Q: The target is the Peptidase A2 domain-containing protein from Iris pallida.

Target sequence: MDLQDSACSGAMPNIVFTPQDMLIKTNLHDRPLYYTGYIGDVKVDRMHIDPGSSISIIPKGLLHHLRIPMHRLTPTSTAISGFNSGRSYPIGKIRLKYQIGDLQSEVTCYVIDADTSYNILLGRLWIHDYMIVPSTLHQYFKYVDKLGFVKTEFADIDPFKGVESYY

Starting minibinder: MKEEIIKLFEFAAKHIGDPDFEKLYEKIKKVVENSSEEELFKKLEELLKEYAEKNGFKFVSTKRDGIVIYTLKGIKDGKEVEFDFIISQ

Computed backbone of the complex, before any changes:
């Protein structure tokens, strides 16, 4: 906990990123931010934090794994222009609760019927709602929790264990 | 962007299957073709709100950095439905 950084800022602590706390001690990488967390009691890997996406996305296949029936989805009629290198026509949306480290969050996810390299994509609406400051260089994100403390959640070092596919 | 908005509402018109929405789509198409980018979203909101009021939907607009989400909330066949129109700049 880095309470010393917050002592001079009044109500909001400074969020500090240093080379010394980089998860990968070099800038010679191109790794996306992938996390392992929980939806309910189910452990879910390859949660991609993607500031390039406006919305959060979950492939239909993950819902089957979670045993979430299709009637739980809210029907939606939407297309997302320029997103995911093609047409994105969600078959519905669902509000899900996620646990990533100490961060508990709730986000509306749009369900797509496509194969993806990620299990969950978490976009800017989620990033901004939870005051998340992500760093692909450092391979972690920081946020300010409800008590006003800066929290750090490190990304997975090997999110594709034995898998050759990347998003 | 304008072409993507037209395709978005064309898709919605086909899937919602409501004659009033088909009329809305034709109005949206004209607005997109004939309006500046500055005026486009204002006119889209006016058309969607008008459709919502006439057809018993609640219209919600969410505007965040680089994204606009228009939502029509209502009841169809005794079930709650939400139609989202998500537009990135």
């Amino acid at each position: 906990m880095d309470l010393q950084d917050s002592a001079c800022s009044g109500a909001m602590p400074n969020i500090v990123f240093t080379p010394q706390d980089m998860l990968i001690k070099t800038n010679l990488h191109d790794r996306p931010l992938y996390y392992t967390g929980y939806i309910g009691d189910v452990k879910v890997d390859r949660m991609h934090i993607d500031p390039g996406s406006s919305i959060s996305i979950i492939p239909k296949g993950l819902l089957h794994h979670l045993r979430i029936p299709m009637h739980r989805l809210t029907p939606t009629s939407t297309a997302i222009s320029g997103f995911n290198s093609g047409r994105s026509y969600p078959i519905g949306k669902i509000r899900l609760k996620y646990q990533i480290g100490d961060l508990q969050s709730e986000v509306t996810c749009y369900v797509i019927d496509a194969d993806t390299s990620y299990n969950i994509l978490l976009g800017r609406l989620w990033i901004h709602d939870y005051m998340i400051v992500p760093s692909t260089l450092h391979q972690y994100f920081k946020y300010v929790d409800k008590l006003g403390f800066v929290k750090t959640e490190f990304a997975d070092i090997d999110p594709f264990k034995g898998v050759e596919s990347y998003y | 962007m304008k072409e993507e908005i037209i395709k978005l509402f064309e898709f919605a018109a086909k899937h919602i299957g409501d004659p009033d929405f088909e009329k809305l789509y034709e109005k949206i198409k004209k607005v997109v073709e004939n309006s500046s980018e500055e005026e486009l979203f204002k006119k889209l909101e006016e058309l969607l709100k008008e459709y919502a009021e006439k057809n018993g939907f609640k219209f919600v607009s969410t505007k965040r950095d680089g994204i606009v989400i228009y939502t029509l909330k209502g009841i169809k066949d005794g079930k709650e439905v939400e139609f989202d129109f998500i537009i990135s700049q």

A: All structures and outcomes here come from computation, not from experimental measurement.

Q: Is the binder mutant with p.Leu8Trp, p.Asp84Thr and p.Ser88Gln predicted to bind better than the start?

A: No, it is predicted to be worse, so the start remains the running best. Position 8 lies in the binder's first helix, and positions 84 and 88 in its third strand. Neither design can be placed reliably on the target, so contacts cannot explain the difference.

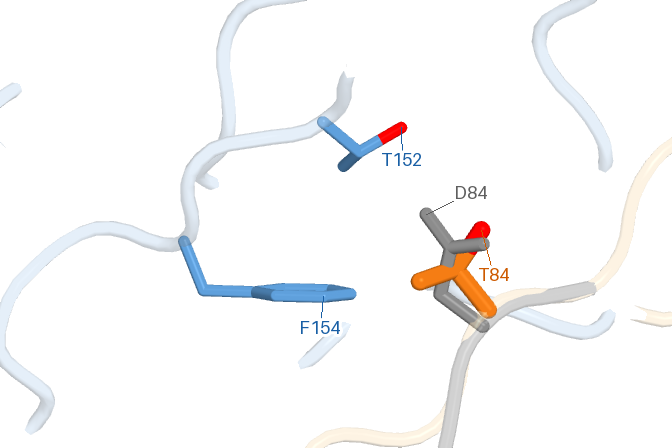
Binder p.Asp84Thr near target Thr152 and Phe154, with the old binder overlaid on the mutant's pose, the old side chain gray, the new one orange and target residues blue. Dashes in these pictures mark polar contacts in a single prediction; only those that persist from model to model count as bonds in the text.

Q: Would p.Asp65Ala make a stronger or a weaker candidate?

A: Stronger, the prediction suggests, and it becomes the running best. The binder now takes up a well-defined position, with its loop residue Ala65 against target His128. This helical part of the target probably accepts a small nonpolar group more readily than a carboxylate, which is costly to strip of water.

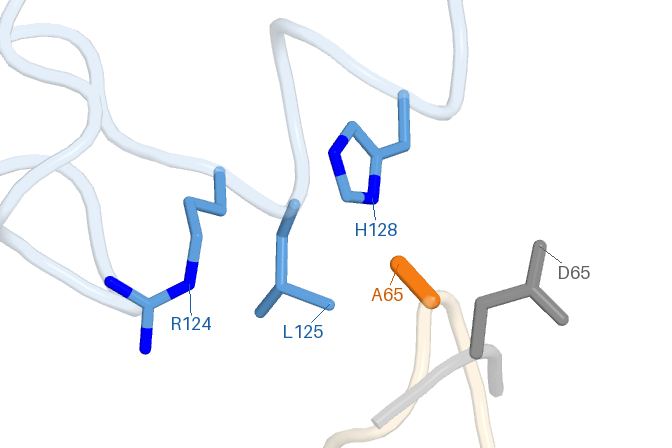
Binder p.Asp65Ala beside target Arg124, Leu125 and His128, with the old binder overlaid on the mutant's pose.

Q: Should the mutant with p.Ala12Met, p.Arg64Lys and p.Ile67Val bind worse than the running best?

A: No, it is expected to bind better, and all three substitutions carry forward. In the binder's first helix, Ala12 has no lasting contact, whereas the longer Met12 reaches target Ser77, Thr78 and Ala79. Nearby, binder His15 gains a hydrogen bond to target Ser77.

The two strand positions keep their partners: binder Lys64 touches target Leu125 and forms a salt bridge with Asp129, while binder Val67 meets target Ser54 and Leu125. Binder Glu82 shifts its packing from target Thr74 and Lys93 to Thr76 and loses a backbone bond to Pro75. Methionine's reach is a plausible source of the gain, but this mutant does not isolate it.

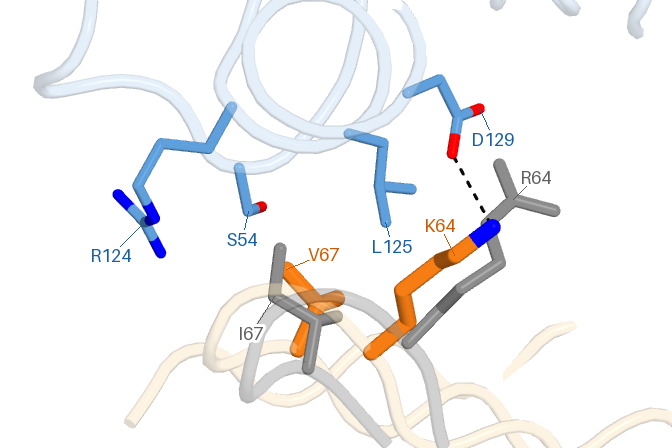
Binder p.Ile67Val and p.Arg64Lys with target Ser54, Arg124, Leu125 and Asp129.

Q: What happens to binding with p.Gln89Asn?

A: Predicted binding stays about level, and the running best keeps Gln89. Neither amide makes a steady contact from this last position of the binder. The hydrogen bond from binder Ser88 to target Ser54 disappears at no evident cost.

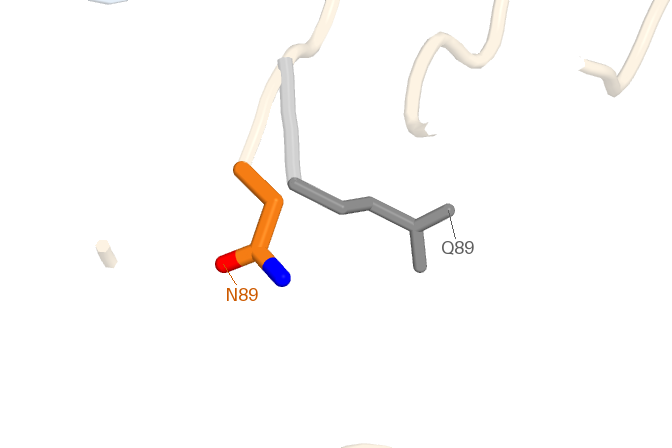
Binder p.Gln89Asn, with no target residue close enough to draw.

Q: How do p.Asp84His and p.Ile86Thr together change binding?

A: They erode predicted binding severely and are dropped. In the running best, both residues help pair the binder's third strand with the target backbone at Ser77, Ala79 and Ser81. Binder Asp84 also forms a salt bridge with target Lys93 and a hydrogen bond to Tyr110, while binder Ile86 nestles among target Ile55, Thr78, Ile80 and Tyr110.

The mutant has no dependable placement. Losing the negative charge, shrinking the hydrophobic side chain, or both could be responsible.

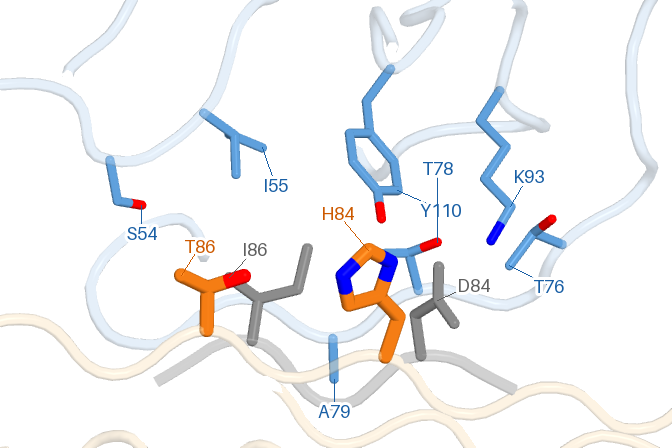
Binder p.Asp84His and p.Ile86Thr overlaid on the earlier pose, near target Ile55, Thr78, Lys93 and Tyr110.

Q: Is the p.Lys64Arg mutant predicted to be the better binder?

A: No, it is predicted to be comparable, so Lys64 stays. Both side chains lie against target Leu125 and pair with Asp129, so either long, positive residue seems to serve. The earlier gain therefore probably owes more to binder Met12, Val67 or both.

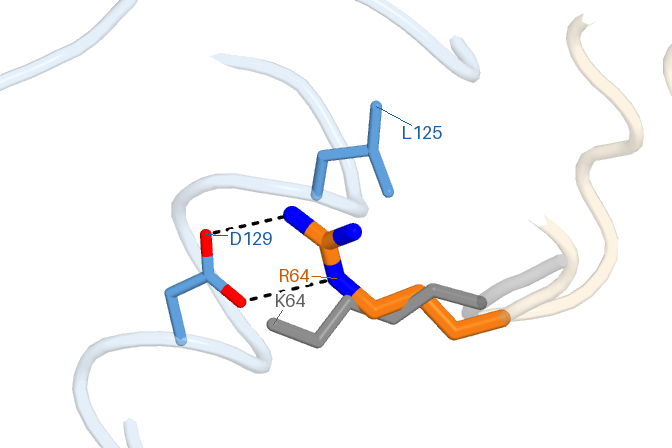
Binder p.Lys64Arg with target Leu125 and Asp129.

Q: Would p.Glu82Leu with p.Asp84Val give a stronger or a weaker candidate?

A: Far weaker, as modelled, and neither is kept. In the running best, both binder acids form salt bridges with target Lys93. Their hydrophobic replacements cannot, nor can valine hydrogen-bond to target Tyr110. That may be why the mutant finds no convincing position on the target, although the two effects cannot be separated.

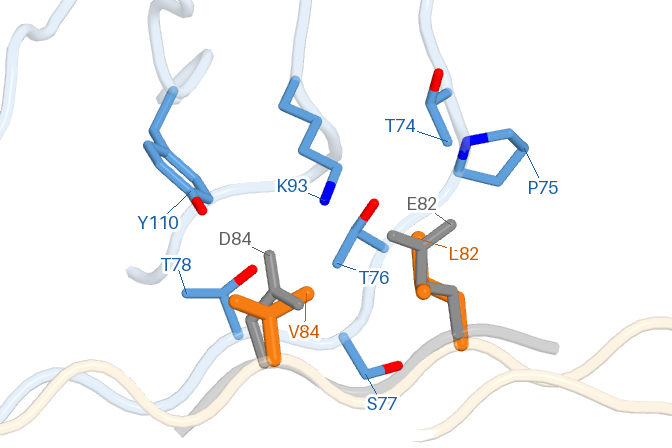
Binder p.Asp84Val and p.Glu82Leu overlaid on the earlier pose, near target Thr76, Ser77, Lys93 and Tyr110.

Q: Should the mutant with p.Met12Ala and p.Ala65Asp bind worse than the running best?

A: Yes, it is expected to be far worse, so Met12 and Ala65 remain. Binder Ala12 only grazes target Ala79, where methionine spans Ser77 to Ala79, and binder Phe11 loses its contact with that alanine. Binder Asp65 still touches target His128 but gives up the packing against Arg124 and Leu125 and the backbone hydrogen bond to Arg124. Both patches thin out, so neither reversion can take all the blame.

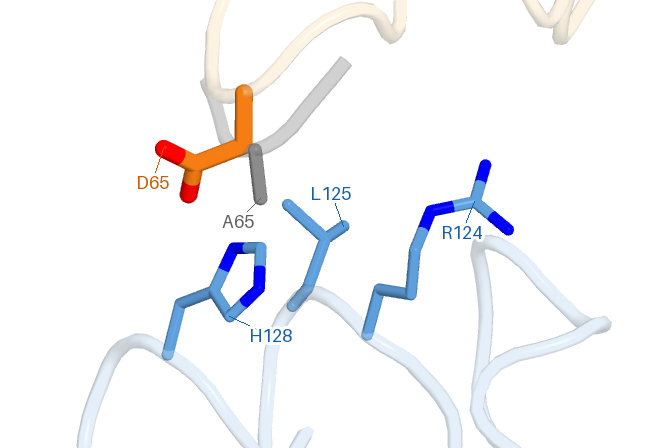
Binder p.Ala65Asp with target Arg124, Leu125 and His128.

Q: What happens to binding with p.Met12Arg, p.Lys64Arg and p.Ser88Leu?

A: It falls steeply in the prediction, leaving the running best unchanged. The mutant's placement is too uncertain to read contacts from. Arginine at binder position 64 is tolerated alone, which points toward the other substitutions. Binder Arg12 puts a charge where methionine lies along the target strand, and Leu88 removes the hydroxyl that bonds to target Ser54.

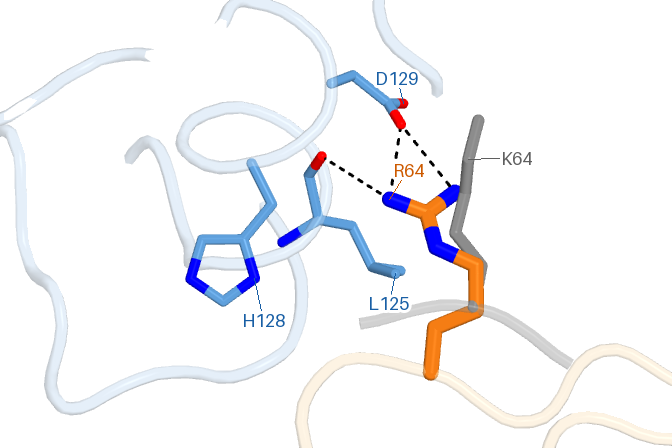
Binder p.Lys64Arg with target Leu125, His128 and Asp129.

Q: How does p.Glu82Gln change binding?

A: It weakens computed binding, so Glu82 is retained. Glutamine preserves the contact with target Thr76 and the backbone pairing with Ser77, but loses the salt bridge to Lys93. Because the two side chains are similar in size, charge is the likely reason. Binder Ser88 also switches its hydrogen bond from target Ser54 to Arg124.

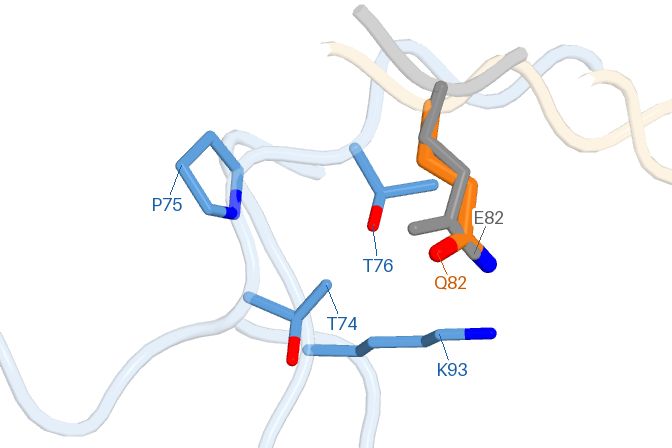
Binder p.Glu82Gln with target Thr74, Pro75, Thr76 and Lys93.

Q: Is the mutant with p.Tyr70Phe, p.Glu82Tyr and p.Ser88Leu predicted to bind better?

A: No, it is predicted to be worse and is set aside. Binder Tyr82 adds a contact with target Thr74 and a backbone bond to Pro75, but forfeits the Lys93 salt bridge. Binder Leu88 trades the hydrogen bond to target Ser54 for packing against Ile80. Position 70, in the binder's second strand, has no persistent target contact either way. The added packing apparently fails to repay the lost polar interactions, though each substitution's share is unknown.

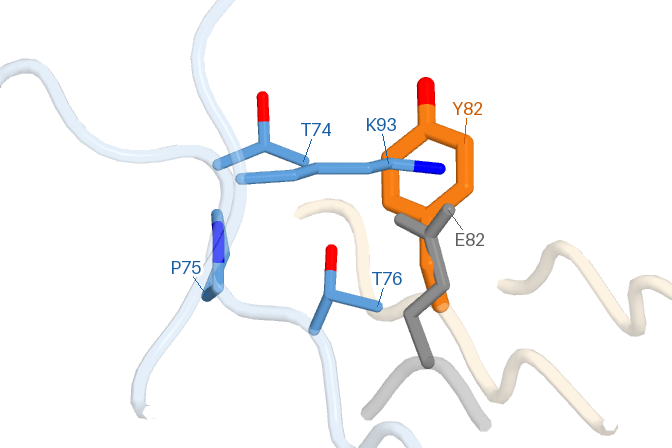
Binder p.Glu82Tyr with target Thr74, Pro75, Thr76 and Lys93.

Q: Would p.Ser88Asn make a stronger or a weaker candidate?

A: Stronger, by the prediction, and Asn88 joins the running best. Like serine, it hydrogen-bonds to target Ser54 and uses its own backbone to bond to target Ser81. Its side chain now also bonds to the backbone of Ser81, and binder Lys64 gains contact with target His128. The longer amide seems better able to link these two target loops.

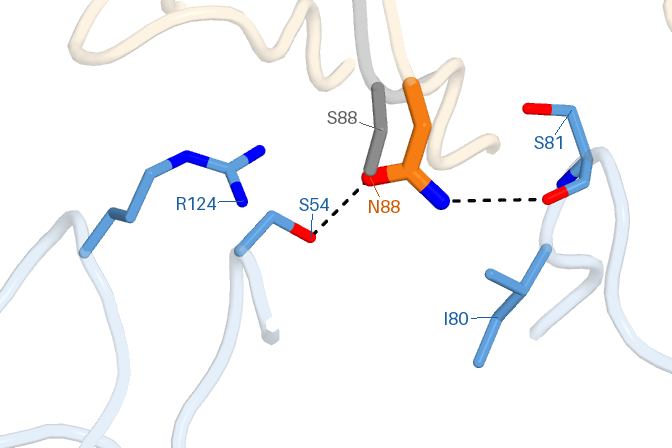
Binder p.Ser88Asn with target Ser54, Ile80, Ser81 and Arg124.

Q: Should the mutant with p.Val67Ile and p.Asn88Ile bind worse than the running best?

A: Yes, it is expected to be much worse, and neither substitution carries forward. Binder Ile67 meets target Ser54 and Leu125 just as valine does. Binder Ile88 leans on target Ile80 but lacks asparagine's side-chain bonds to Ser54 and Ser81.

Elsewhere, binder Lys64 and Asp84 lose their packing against target His128 and Tyr110, respectively, and binder Glu82 slides from target Thr76 to Thr74. The missing amide is a likely cause, though extra bulk at position 67 may contribute.

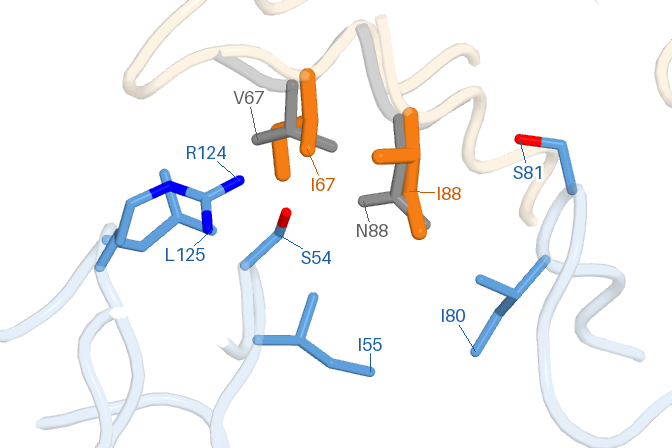
Binder p.Asn88Ile and p.Val67Ile with target Ser54, Ile80, Ser81 and Leu125.

Q: What happens to binding with p.Ile86Leu?

A: Modelled binding goes down, so Ile86 stays. Leucine keeps the backbone pairing and the contacts with target Ile55, Ile80 and Tyr110, but misses Thr78. Binder Asp84 also stops packing against target Tyr110, while binder Glu82 picks up target Thr74. Shape appears to matter here, and isoleucine's branching close to the backbone generally suits a strand.

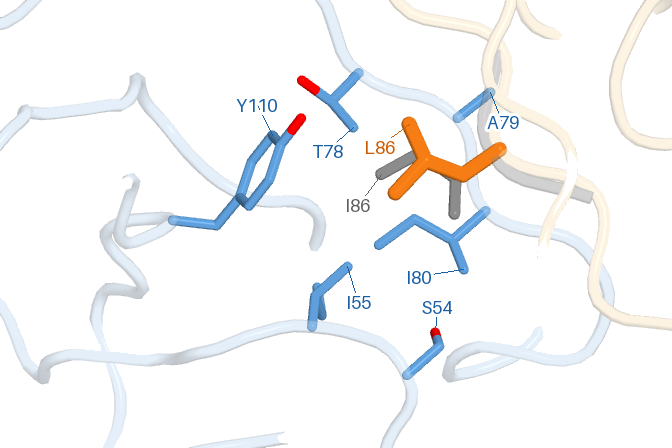
Binder p.Ile86Leu with target Ile55, Thr78, Ile80 and Tyr110.

Q: How do p.Leu8Val and p.Phe11Val change binding?

A: They boost predicted binding, and both enter the running best. In the binder's first helix, Val8 covers target Ala79, Ile80 and Ser81 as leucine does. Binder Val11 keeps target Ala79 but lacks phenylalanine's contact with Tyr89.

Binder His15 gains a hydrogen bond to the backbone of target Thr78, while binder Met12 and Ile86 lose touch with target Ser77 and Thr78, respectively. Smaller side chains may let the helix settle more comfortably, but the contacts explain the gain only partly, and neither substitution is tested alone.

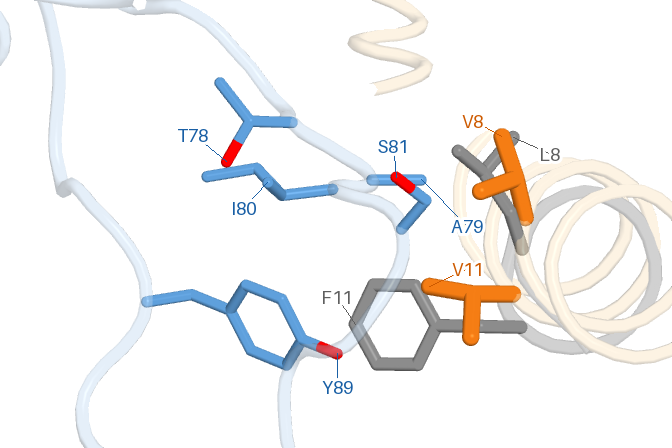
Binder p.Leu8Val and p.Phe11Val with target Thr78, Ala79, Ile80, Ser81 and Tyr89.

Q: Which design is best overall?

A: This last mutant, which has a confidently modelled interface and is predicted to bind far better than the start. It carries p.Leu8Val, p.Phe11Val, p.Ala12Met, p.Arg64Lys, p.Asp65Ala, p.Ile67Val and p.Ser88Asn.

Final sequence: MKEEIIKVFEVMAKHIGDPDFEKLYEKIKKVVENSSEEELFKKLEELLKEYAEKNGFKFVSTKKAGVVIYTLKGIKDGKEVEFDFIINQ

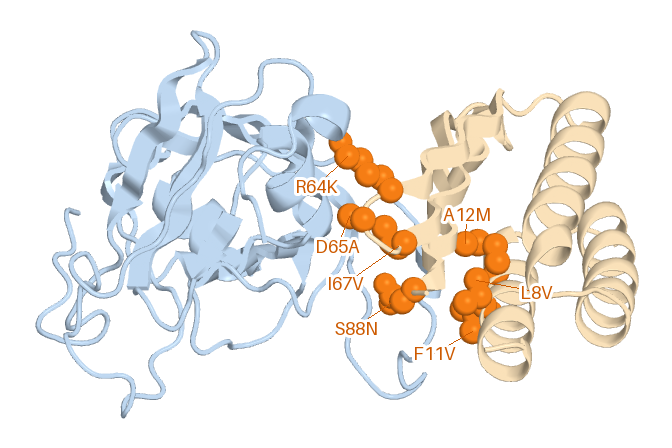
The whole final complex, with the target pale blue, the binder pale orange and side chains that differ from the start as orange spheres.

Q: What does this target want from a binder?

A: The predictions favor a binder strand paired with the target backbone from Ser77 to Ser81. Along it, they favor acids at 82 and 84 facing target Lys93, isoleucine at 86 against target Ile55, Ile80 and Tyr110, and asparagine at 88 linking target Ser54 and Ser81.

The binder's first helix covers the same target strand, doing best with valines at 8 and 11, methionine at 12 and a hydrogen bond from His15. Against the target helix, the predictions favor lysine or arginine at binder position 64 for target Asp129, a small, uncharged alanine at 65, and a compact hydrophobic residue such as valine at 67.

They disfavor aspartate at binder position 65, loss of the charge at 82 and leucine at 86. Replacing Asp84 or Met12, or putting threonine at 86 or a hydrophobic residue at 88, also looks unfavorable, though that evidence comes only from combined substitutions.